Student: What is the starting design, and how does it sit on its target?

Tutor: It is a nanobody against a VCBS domain-containing protein from Pseudomonadota. The structures and effects on binding discussed here all come from computation, not experiment.

Student: Here are the sequences, each numbered sequentially rather than by an antibody scheme.

Target: TNVVGVAKGTVPTGQNVTGNVNTAVNGEYGKIVLKADGSYTYELNNNDPRVNALLDGQQLKDTFTYTIRDADGDVSTTTITVTINGHTDGVPGVTVPDANG

Starting nanobody: QVKLEESGGGLVQAGGSLRLSCAASGRTASDYNMGWFRQTPGKERELVAAISPDGRRTHYADSVKGRFTISRDNAKSTVYLQMNSLKPEDTAVYYCAAWSLNDPSLYWGPGTQVTVSS

Folding the sequences together gives this model.
Amino acid sequence: TNVVGVAKGTVPTGQNVTGNVNTAVNGEYGKIVLKADGSYTYELNNNDPRVNALLDGQQLKDTFTYTIRDADGDVSTTTITVTINGHTDGVPGVTVPDANG
Amino acid sequence: QVKLEESGGGLVQAGGSLRLSCAASGRTASDYNMGWFRQTPGKERELVAAISPDGRRTHYADSVKGRFTISRDNAKSTVYLQMNSLKPEDTAVYYCAAWSLNDPSLYWGPGTQVTVSS
């Protein structure tokens, strides 16, 4: 099973995405690198005013669509949503979801 | 679809005070975070103060804590920055901003100059 595609945002039901694996994909508030094995990193854009000014108790969400292909060639497309949290110190933190699929 | 316009800038002596206003027009400005940023030539805009839609949460840059106060009046669709004990370092163009948590909206006013003379 590998990731075969990554894109910003959502796609219509039934569509798949291809490409951008192991490369930076710009989201709304930062960028993701999603590897073929399903691991990823997210780099927050601290220069974005919406991120810079995120208040304690507030969240921003950055959503990406990815497609996986299993050993039988079957494809599945779903999303990963990165949550950016405000902090009392004024430094936003990133919370990543547990992917279970 | 949110239009912002700042007022209240000008020239002031060090130690003085100014009150900036930011009038918002358009759809439901009261649903937005609002705030003030400032910029000097050759530098990026820096956050000065931010306030939540309901006015219950605020944040200030360390450089202005205790001297500046942000507030909002949602009935008037207006956000204020009370600037006390002004220093020459506070000289900048001050920009009002509004942004949503639920979509990528980000709106800026045209800016107002604040100049603090020594």

Tutor: The binder covers a short helical stretch of the target and nearby loops. Its framework residues Phe37 and Trp108 rest on target Pro49, and its Leu47 on target Asn52 and Ala53. Asn33 in CDR1 hydrogen-bonds to target Gln58, and Arg57 in CDR2 to the backbone of target Asp56. In CDR3, Trp99 lies against target Arg50 and Ala53, Leu101 against target Gln58, and Leu106 against target Pro49 and Arg50. Binder Pro104 touches target Glu28 and makes a backbone hydrogen bond to target Arg50.

Student: What does the binder edit D103Y do?

Tutor: The mutant is predicted to bind more tightly and becomes the parent sequence, the one that further edits are made on and compared with. Aspartate and tyrosine alike only graze target Tyr29 from this CDR3 position, and binder Pro104 loses its bond to target Arg50, so the contacts don't explain the gain.

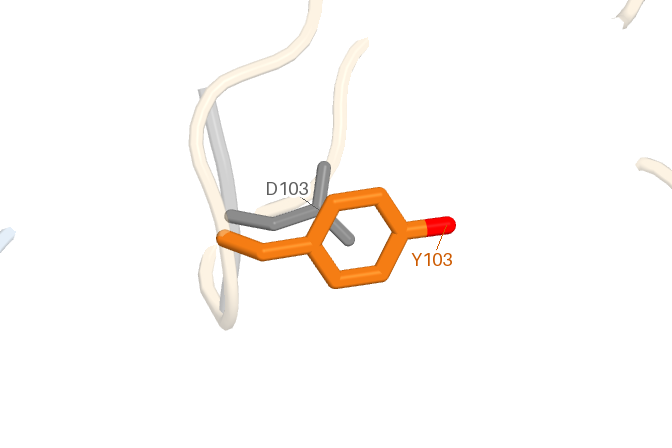
D103Y, with no target residue near enough to draw; close-ups show old side chains in gray, new ones in orange and target residues in blue. Each close-up shows one of several predicted models, with close polar atoms joined by dashes; only those that persist from model to model count as bonds in the text.

Student: What about N33E+W99F?

Tutor: Predicted binding is much weaker, so the parent sequence stays. Binder Asn33 had bonded to target Gln58, and Trp99 had covered target Arg50 and Ala53. The mutant cannot be placed reliably on the target, so there are no new contacts to interpret, and neither edit can be singled out.

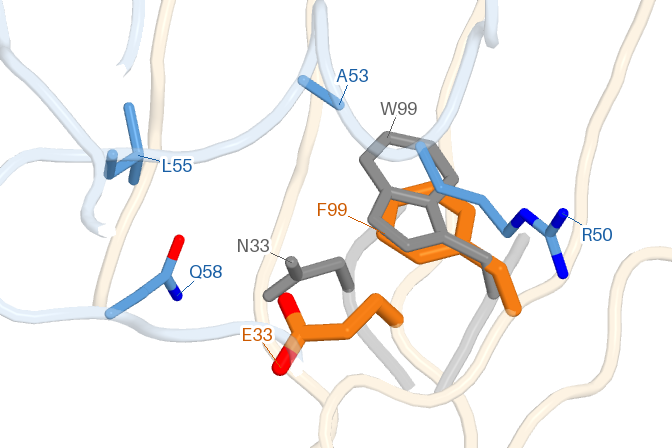
N33E+W99F with target Arg50, Ala53, Leu55 and Gln58.

Student: And N33E+R57M+H59Q?

Tutor: This is a better predicted binder, and all three edits are kept. Binder Glu33 preserves the hydrogen bond to target Gln58. In CDR2, Met57 gives up arginine's bond to the target Asp56 backbone and settles against target Leu55, while Gln59 presses on that same leucine, which histidine had only brushed. Covering a hydrophobic side chain may be the benefit, though the edits share the credit.

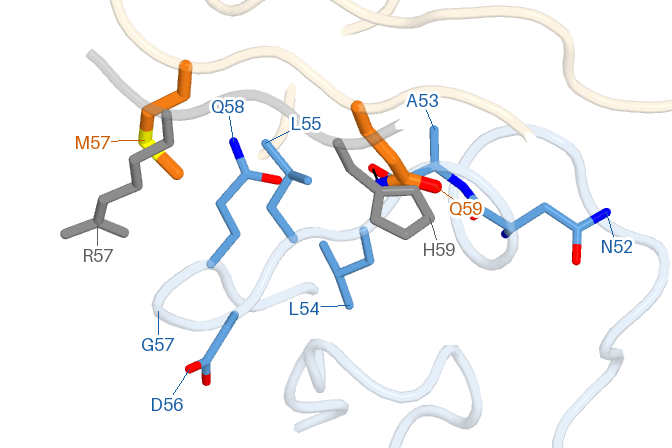
R57M and H59Q beside the target stretch from Asn52 to Gln58.

Student: How does T58S+W99F fare?

Tutor: Predicted binding improves, making this the parent sequence. Binder Ser58, like threonine, scarcely reaches target Leu55, and Phe99 keeps tryptophan's contacts with target Arg50 and Ala53. Elsewhere, binder Ala50 now meets target Ala53, and binder Gln59 gains hydrogen bonds to the backbone of target Asn52 and Leu54. Smaller side chains may let CDR2 sit closer. The parent sequence now holds both N33E and W99F, so their earlier poor showing evidently depends on the surrounding residues.

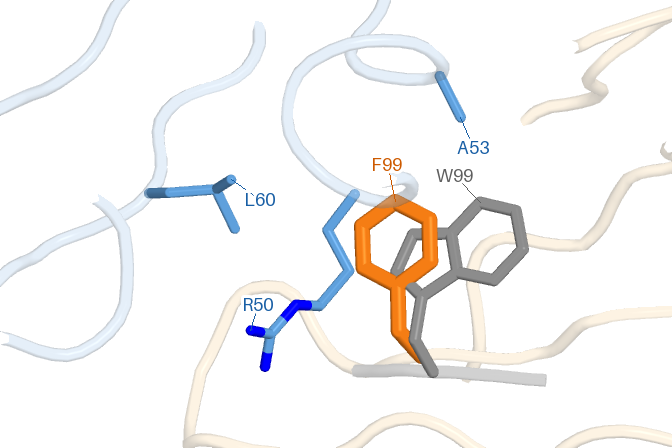
W99F with target Arg50, Ala53 and Leu60.

Student: What happens with E33L+S100R+L101F?

Tutor: It is predicted to bind far more weakly and is dropped. Binder Leu33 touches target Ala53 and Leu55 but cannot hydrogen-bond to target Gln58. In CDR3, Arg100 finds no stable partner where serine had skimmed target Leu60, and Phe101 adds target Leu54 to its Gln58 contact. Binder Phe99 comes away from target Ala53. The lost bond or the added bulk could be responsible.

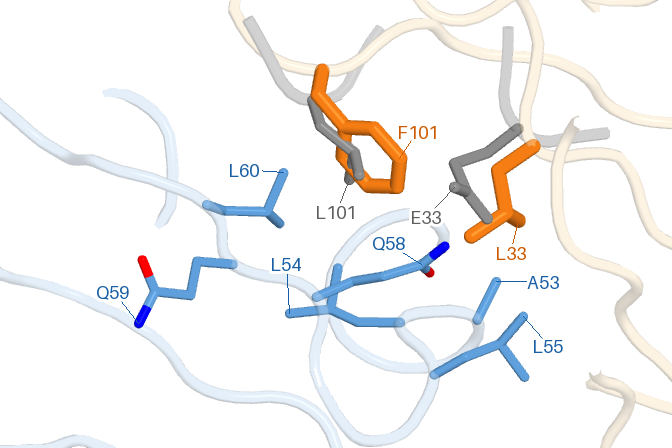
E33L and L101F with target residues including Ala53, Leu54, Leu55 and Gln58.

Student: What about S100R+S105D+L106Y?

Tutor: This is a much poorer predicted binder, so the parent sequence stands. Binder Arg100 again has no lasting contact. Binder Ser105 makes a backbone hydrogen bond to target Arg50 in the parent sequence, and Asp105 loses it. Binder Pro104 picks up such a bond but leaves target Glu28, while Tyr106 keeps leucine's partners, target Pro49 and Arg50. CDR3 seems to shift, through no identifiable single edit.

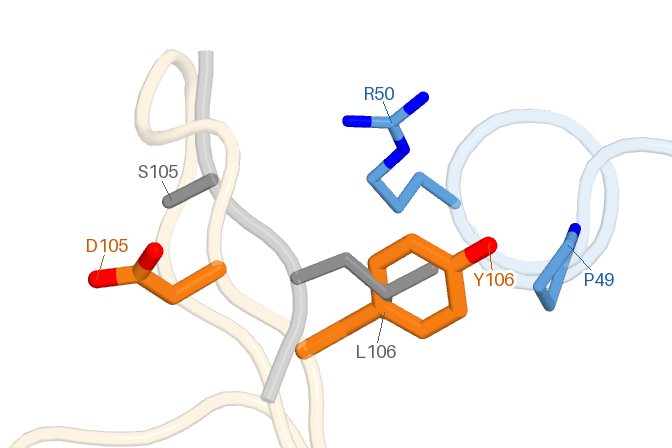
S105D and L106Y with target Pro49 and Arg50.

Student: And L106D?

Tutor: Predicted binding is greatly reduced, and leucine stays. Binder Asp106 still touches target Arg50 but no longer reaches target Pro49. An acid beside arginine might look attractive, yet this spot probably favors leucine's nonpolar shape against the proline ring.

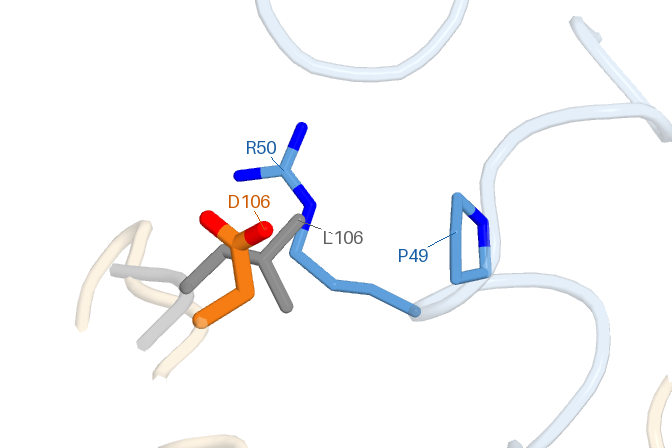
L106D with target Pro49 and Arg50.

Student: What does P104Q+S105N do?

Tutor: The mutant is predicted to bind much worse and is set aside. Neither new residue holds a steady contact, so the binder loses Pro104's contact with target Glu28 and Ser105's bond to target Arg50. The effect spreads: binder Glu33 and Leu101 both let go of target Gln58, and binder Ala50 leaves target Ala53.

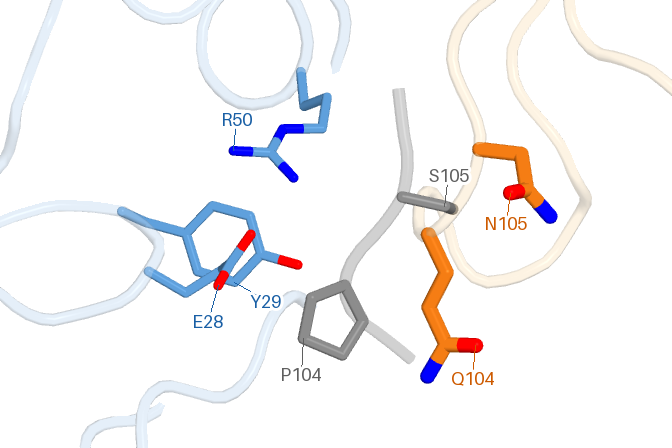
P104Q+S105N with target Glu28, Tyr29 and Arg50.

Student: How about S52I+S58G+P104D?

Tutor: Predicted binding is far weaker, and none of these edits is kept. Binder Ser52 and Ser58 had only fringe contacts around target Leu55, while Pro104 rested on target Glu28. No trustworthy arrangement emerges for the mutant, so contacts cannot tell us which edit matters.

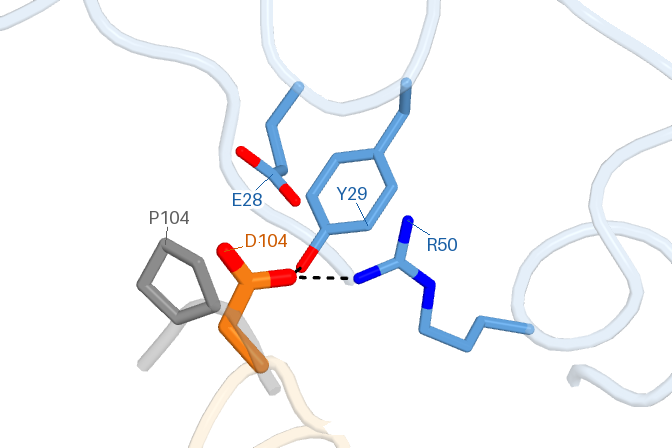
P104D with target Glu28, Tyr29 and Arg50.

Student: And P104D alone?

Tutor: By itself it makes a much poorer predicted binder, so proline stays. Binder Asp104 loses the contact with target Glu28, and binder Glu33 and Leu101 again release target Gln58. Repulsion from the target's glutamate could contribute, but the mutant with neutral glutamine here showed the same losses. A likelier shared cause is the removal of proline's ring, which restricts the backbone and may hold CDR3 in shape.

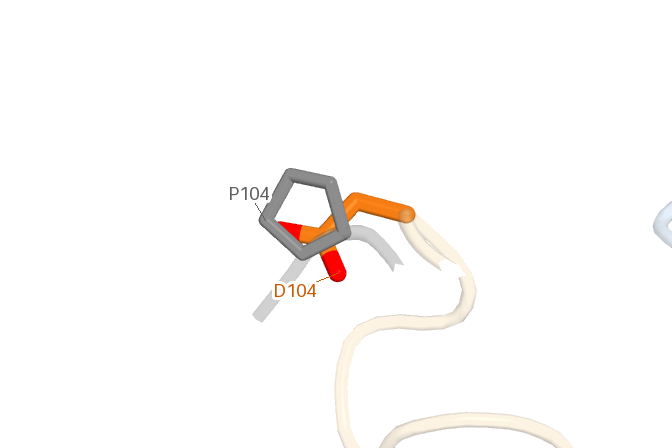
P104D, with the old binder laid onto the new pose and no target residue close enough to draw.

Student: What about M57S?

Tutor: Predicted binding is essentially unchanged, and the parent sequence keeps methionine. Binder Ser57 hardly reaches target Leu55, but binder Glu33 now lies against that leucine, perhaps compensating. Methionine's contact appears dispensable.

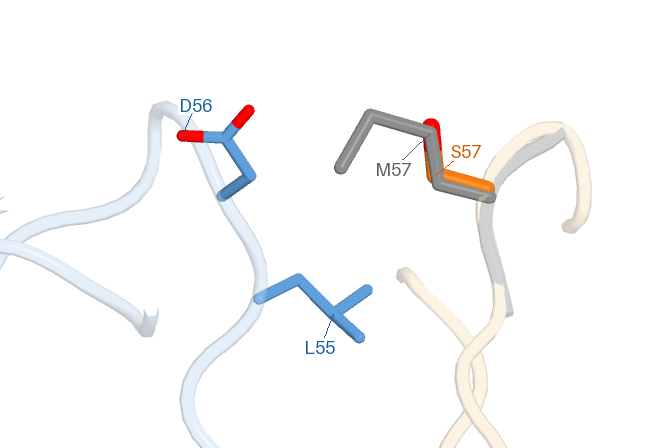
M57S with target Leu55 and Asp56.

Student: How does L101E fare?

Tutor: It is predicted to bind much more weakly and is not kept. Binder Leu101 sat firmly against target Gln58, whereas glutamate only skims target Gln58, Gln59 and Leu60. A charged group, which is costly to take out of water, probably cannot replace that snug nonpolar fit.

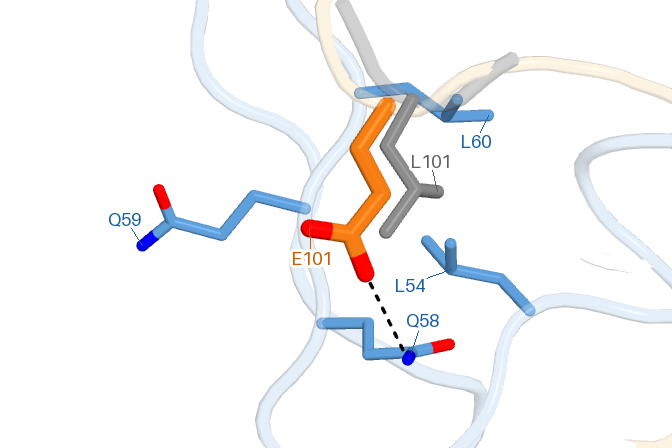
L101E with target Leu54, Gln58, Gln59 and Leu60.

Student: And E33S?

Tutor: Predicted binding stays about the same, so Glu33 remains. Binder Ser33 also hydrogen-bonds to target Gln58, which suggests that this position needs neither glutamate's length nor its charge.

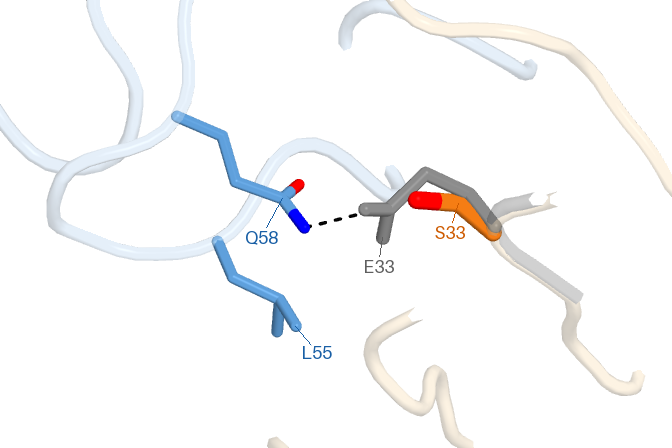
E33S with target Leu55 and Gln58.

Student: What happens with E33N+M57S+Q59H?

Tutor: There is no real change in predicted binding, and the parent sequence stands. Binder Asn33 keeps the bond to target Gln58, while Ser57 largely loses target Leu55. Binder His59 gives up glutamine's contact with that leucine and its bonds to the backbone of target Asn52, Ala53 and Leu54, touching target His87 instead. The new contact may offset the losses, but those bonds do not look essential.

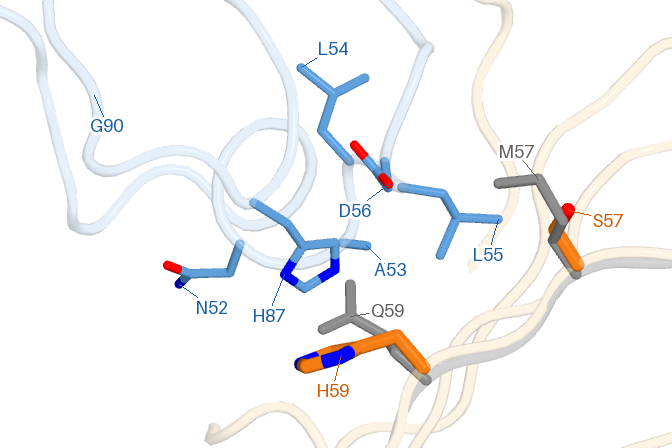
M57S and Q59H with target Asn52 through Asp56, His87 and Gly90.

Student: What does L106F do?

Tutor: Predicted binding falls sharply, so leucine is retained. Binder Phe106 touches target Pro49 and Arg50 just as leucine does, and binder Gln59 loses its bond to target Asn52. Those contacts hardly explain so large a drop. With aspartate and the tyrosine-containing mutant also faring poorly, I infer that leucine's size and shape matter as well as its hydrophobicity.

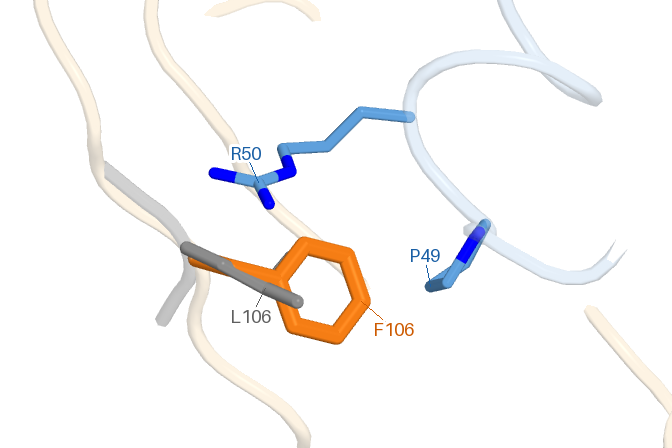
L106F with target Pro49 and Arg50.

Student: And L101F on its own?

Tutor: It is predicted to bind far worse and is discarded, even though binder Phe101 reaches target Ala53, Leu54 and Leu60 in addition to Gln58. Binder Ala50 loses target Ala53, and binder Gln59 loses its bonds to target Asn52 and Leu54. The larger ring may wedge CDR2 away, so touching more of the target need not mean fitting better.

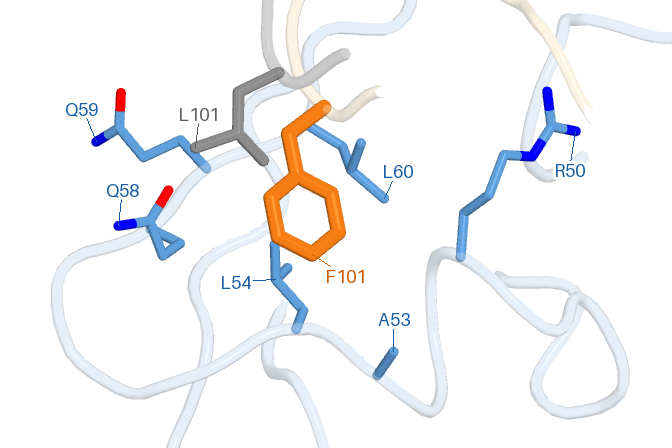
L101F with target residues including Ala53, Leu54, Gln58 and Leu60.

Student: How about S58N+F99L+S105N?

Tutor: This is a far poorer predicted binder, and the parent sequence holds. Binder Asn58 stays at the margin of target Leu55. Binder Leu99 keeps target Arg50 but misses Ala53, which the aromatic ring reached, and binder Asn105 loses the backbone bond to target Arg50. Binder Met57 also leaves target Leu55. The cost cannot be divided among the edits.

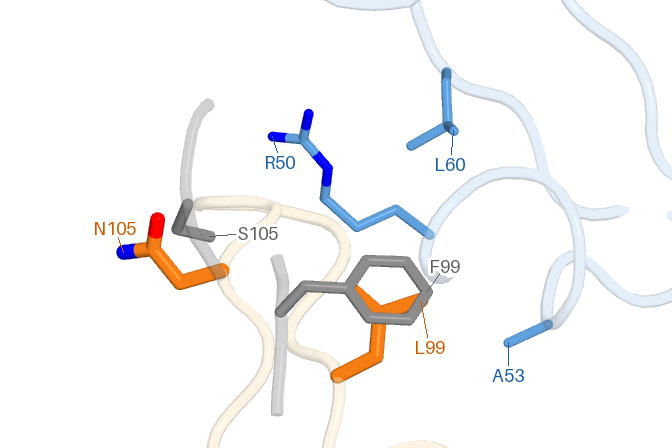
F99L and S105N with target Arg50, Ala53 and Leu60.

Student: What about P104G?

Tutor: Predicted binding is weaker, though less drastically than with aspartate, and proline stays. Binder Gly104 makes a backbone hydrogen bond to target Arg50 but loses the contact with target Glu28. Glycine is very flexible, so this also fits the idea that proline steadies the loop.

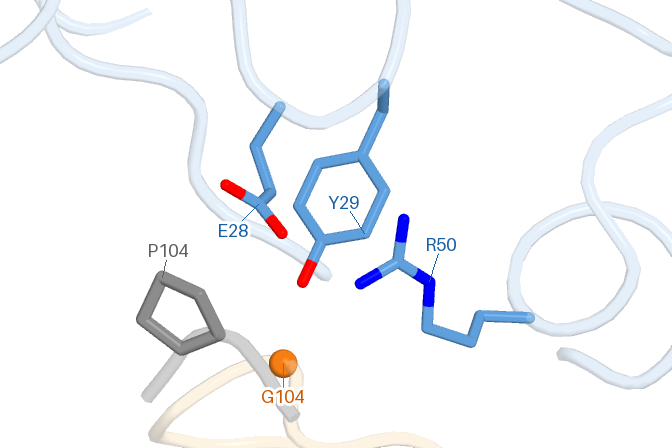
P104G with target Glu28, Tyr29 and Arg50.

Student: Which design is best overall?

Tutor: The parent sequence carrying N33E+R57M+T58S+H59Q+W99F+D103Y. It is predicted to bind far more tightly than the starting design, and its interface is modelled with confidence.

Final nanobody: QVKLEESGGGLVQAGGSLRLSCAASGRTASDYEMGWFRQTPGKERELVAAISPDGRMSQYADSVKGRFTISRDNAKSTVYLQMNSLKPEDTAVYYCAAFSLNYPSLYWGPGTQVTVSS

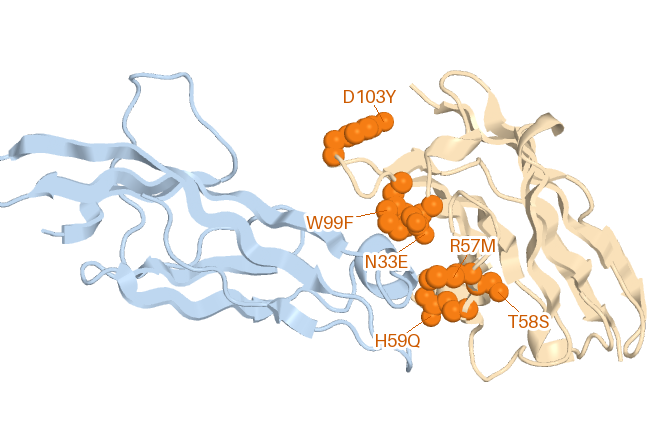
The whole final complex, with the target in pale blue, the binder in pale orange and side chains that differ from the start as orange spheres.

Student: So what does this target want from a binder?

Tutor: The predictions favor a close, largely nonpolar fit around target Pro49, Arg50 and Ala53, supplied by binder Phe37, Leu47, Ala50, Leu106 and Trp108, with an aromatic ring at binder position 99. At target Gln58 they favor binder Leu101 together with a hydrogen-bonding side chain at binder position 33, where glutamate, serine and asparagine all serve. They also favor binder Pro104 against target Glu28 and Tyr103 beside it, although the tyrosine's benefit is unexplained. Binder Ser105 seems worth keeping, but it is only ever changed alongside other residues. Binder positions 57 and 59, near target Leu55, are more forgiving.

The things to avoid, by these predictions, are replacing binder Pro104 and swapping binder Leu101 or Leu106 for either an acid or an aromatic ring, even one that touches more of the target.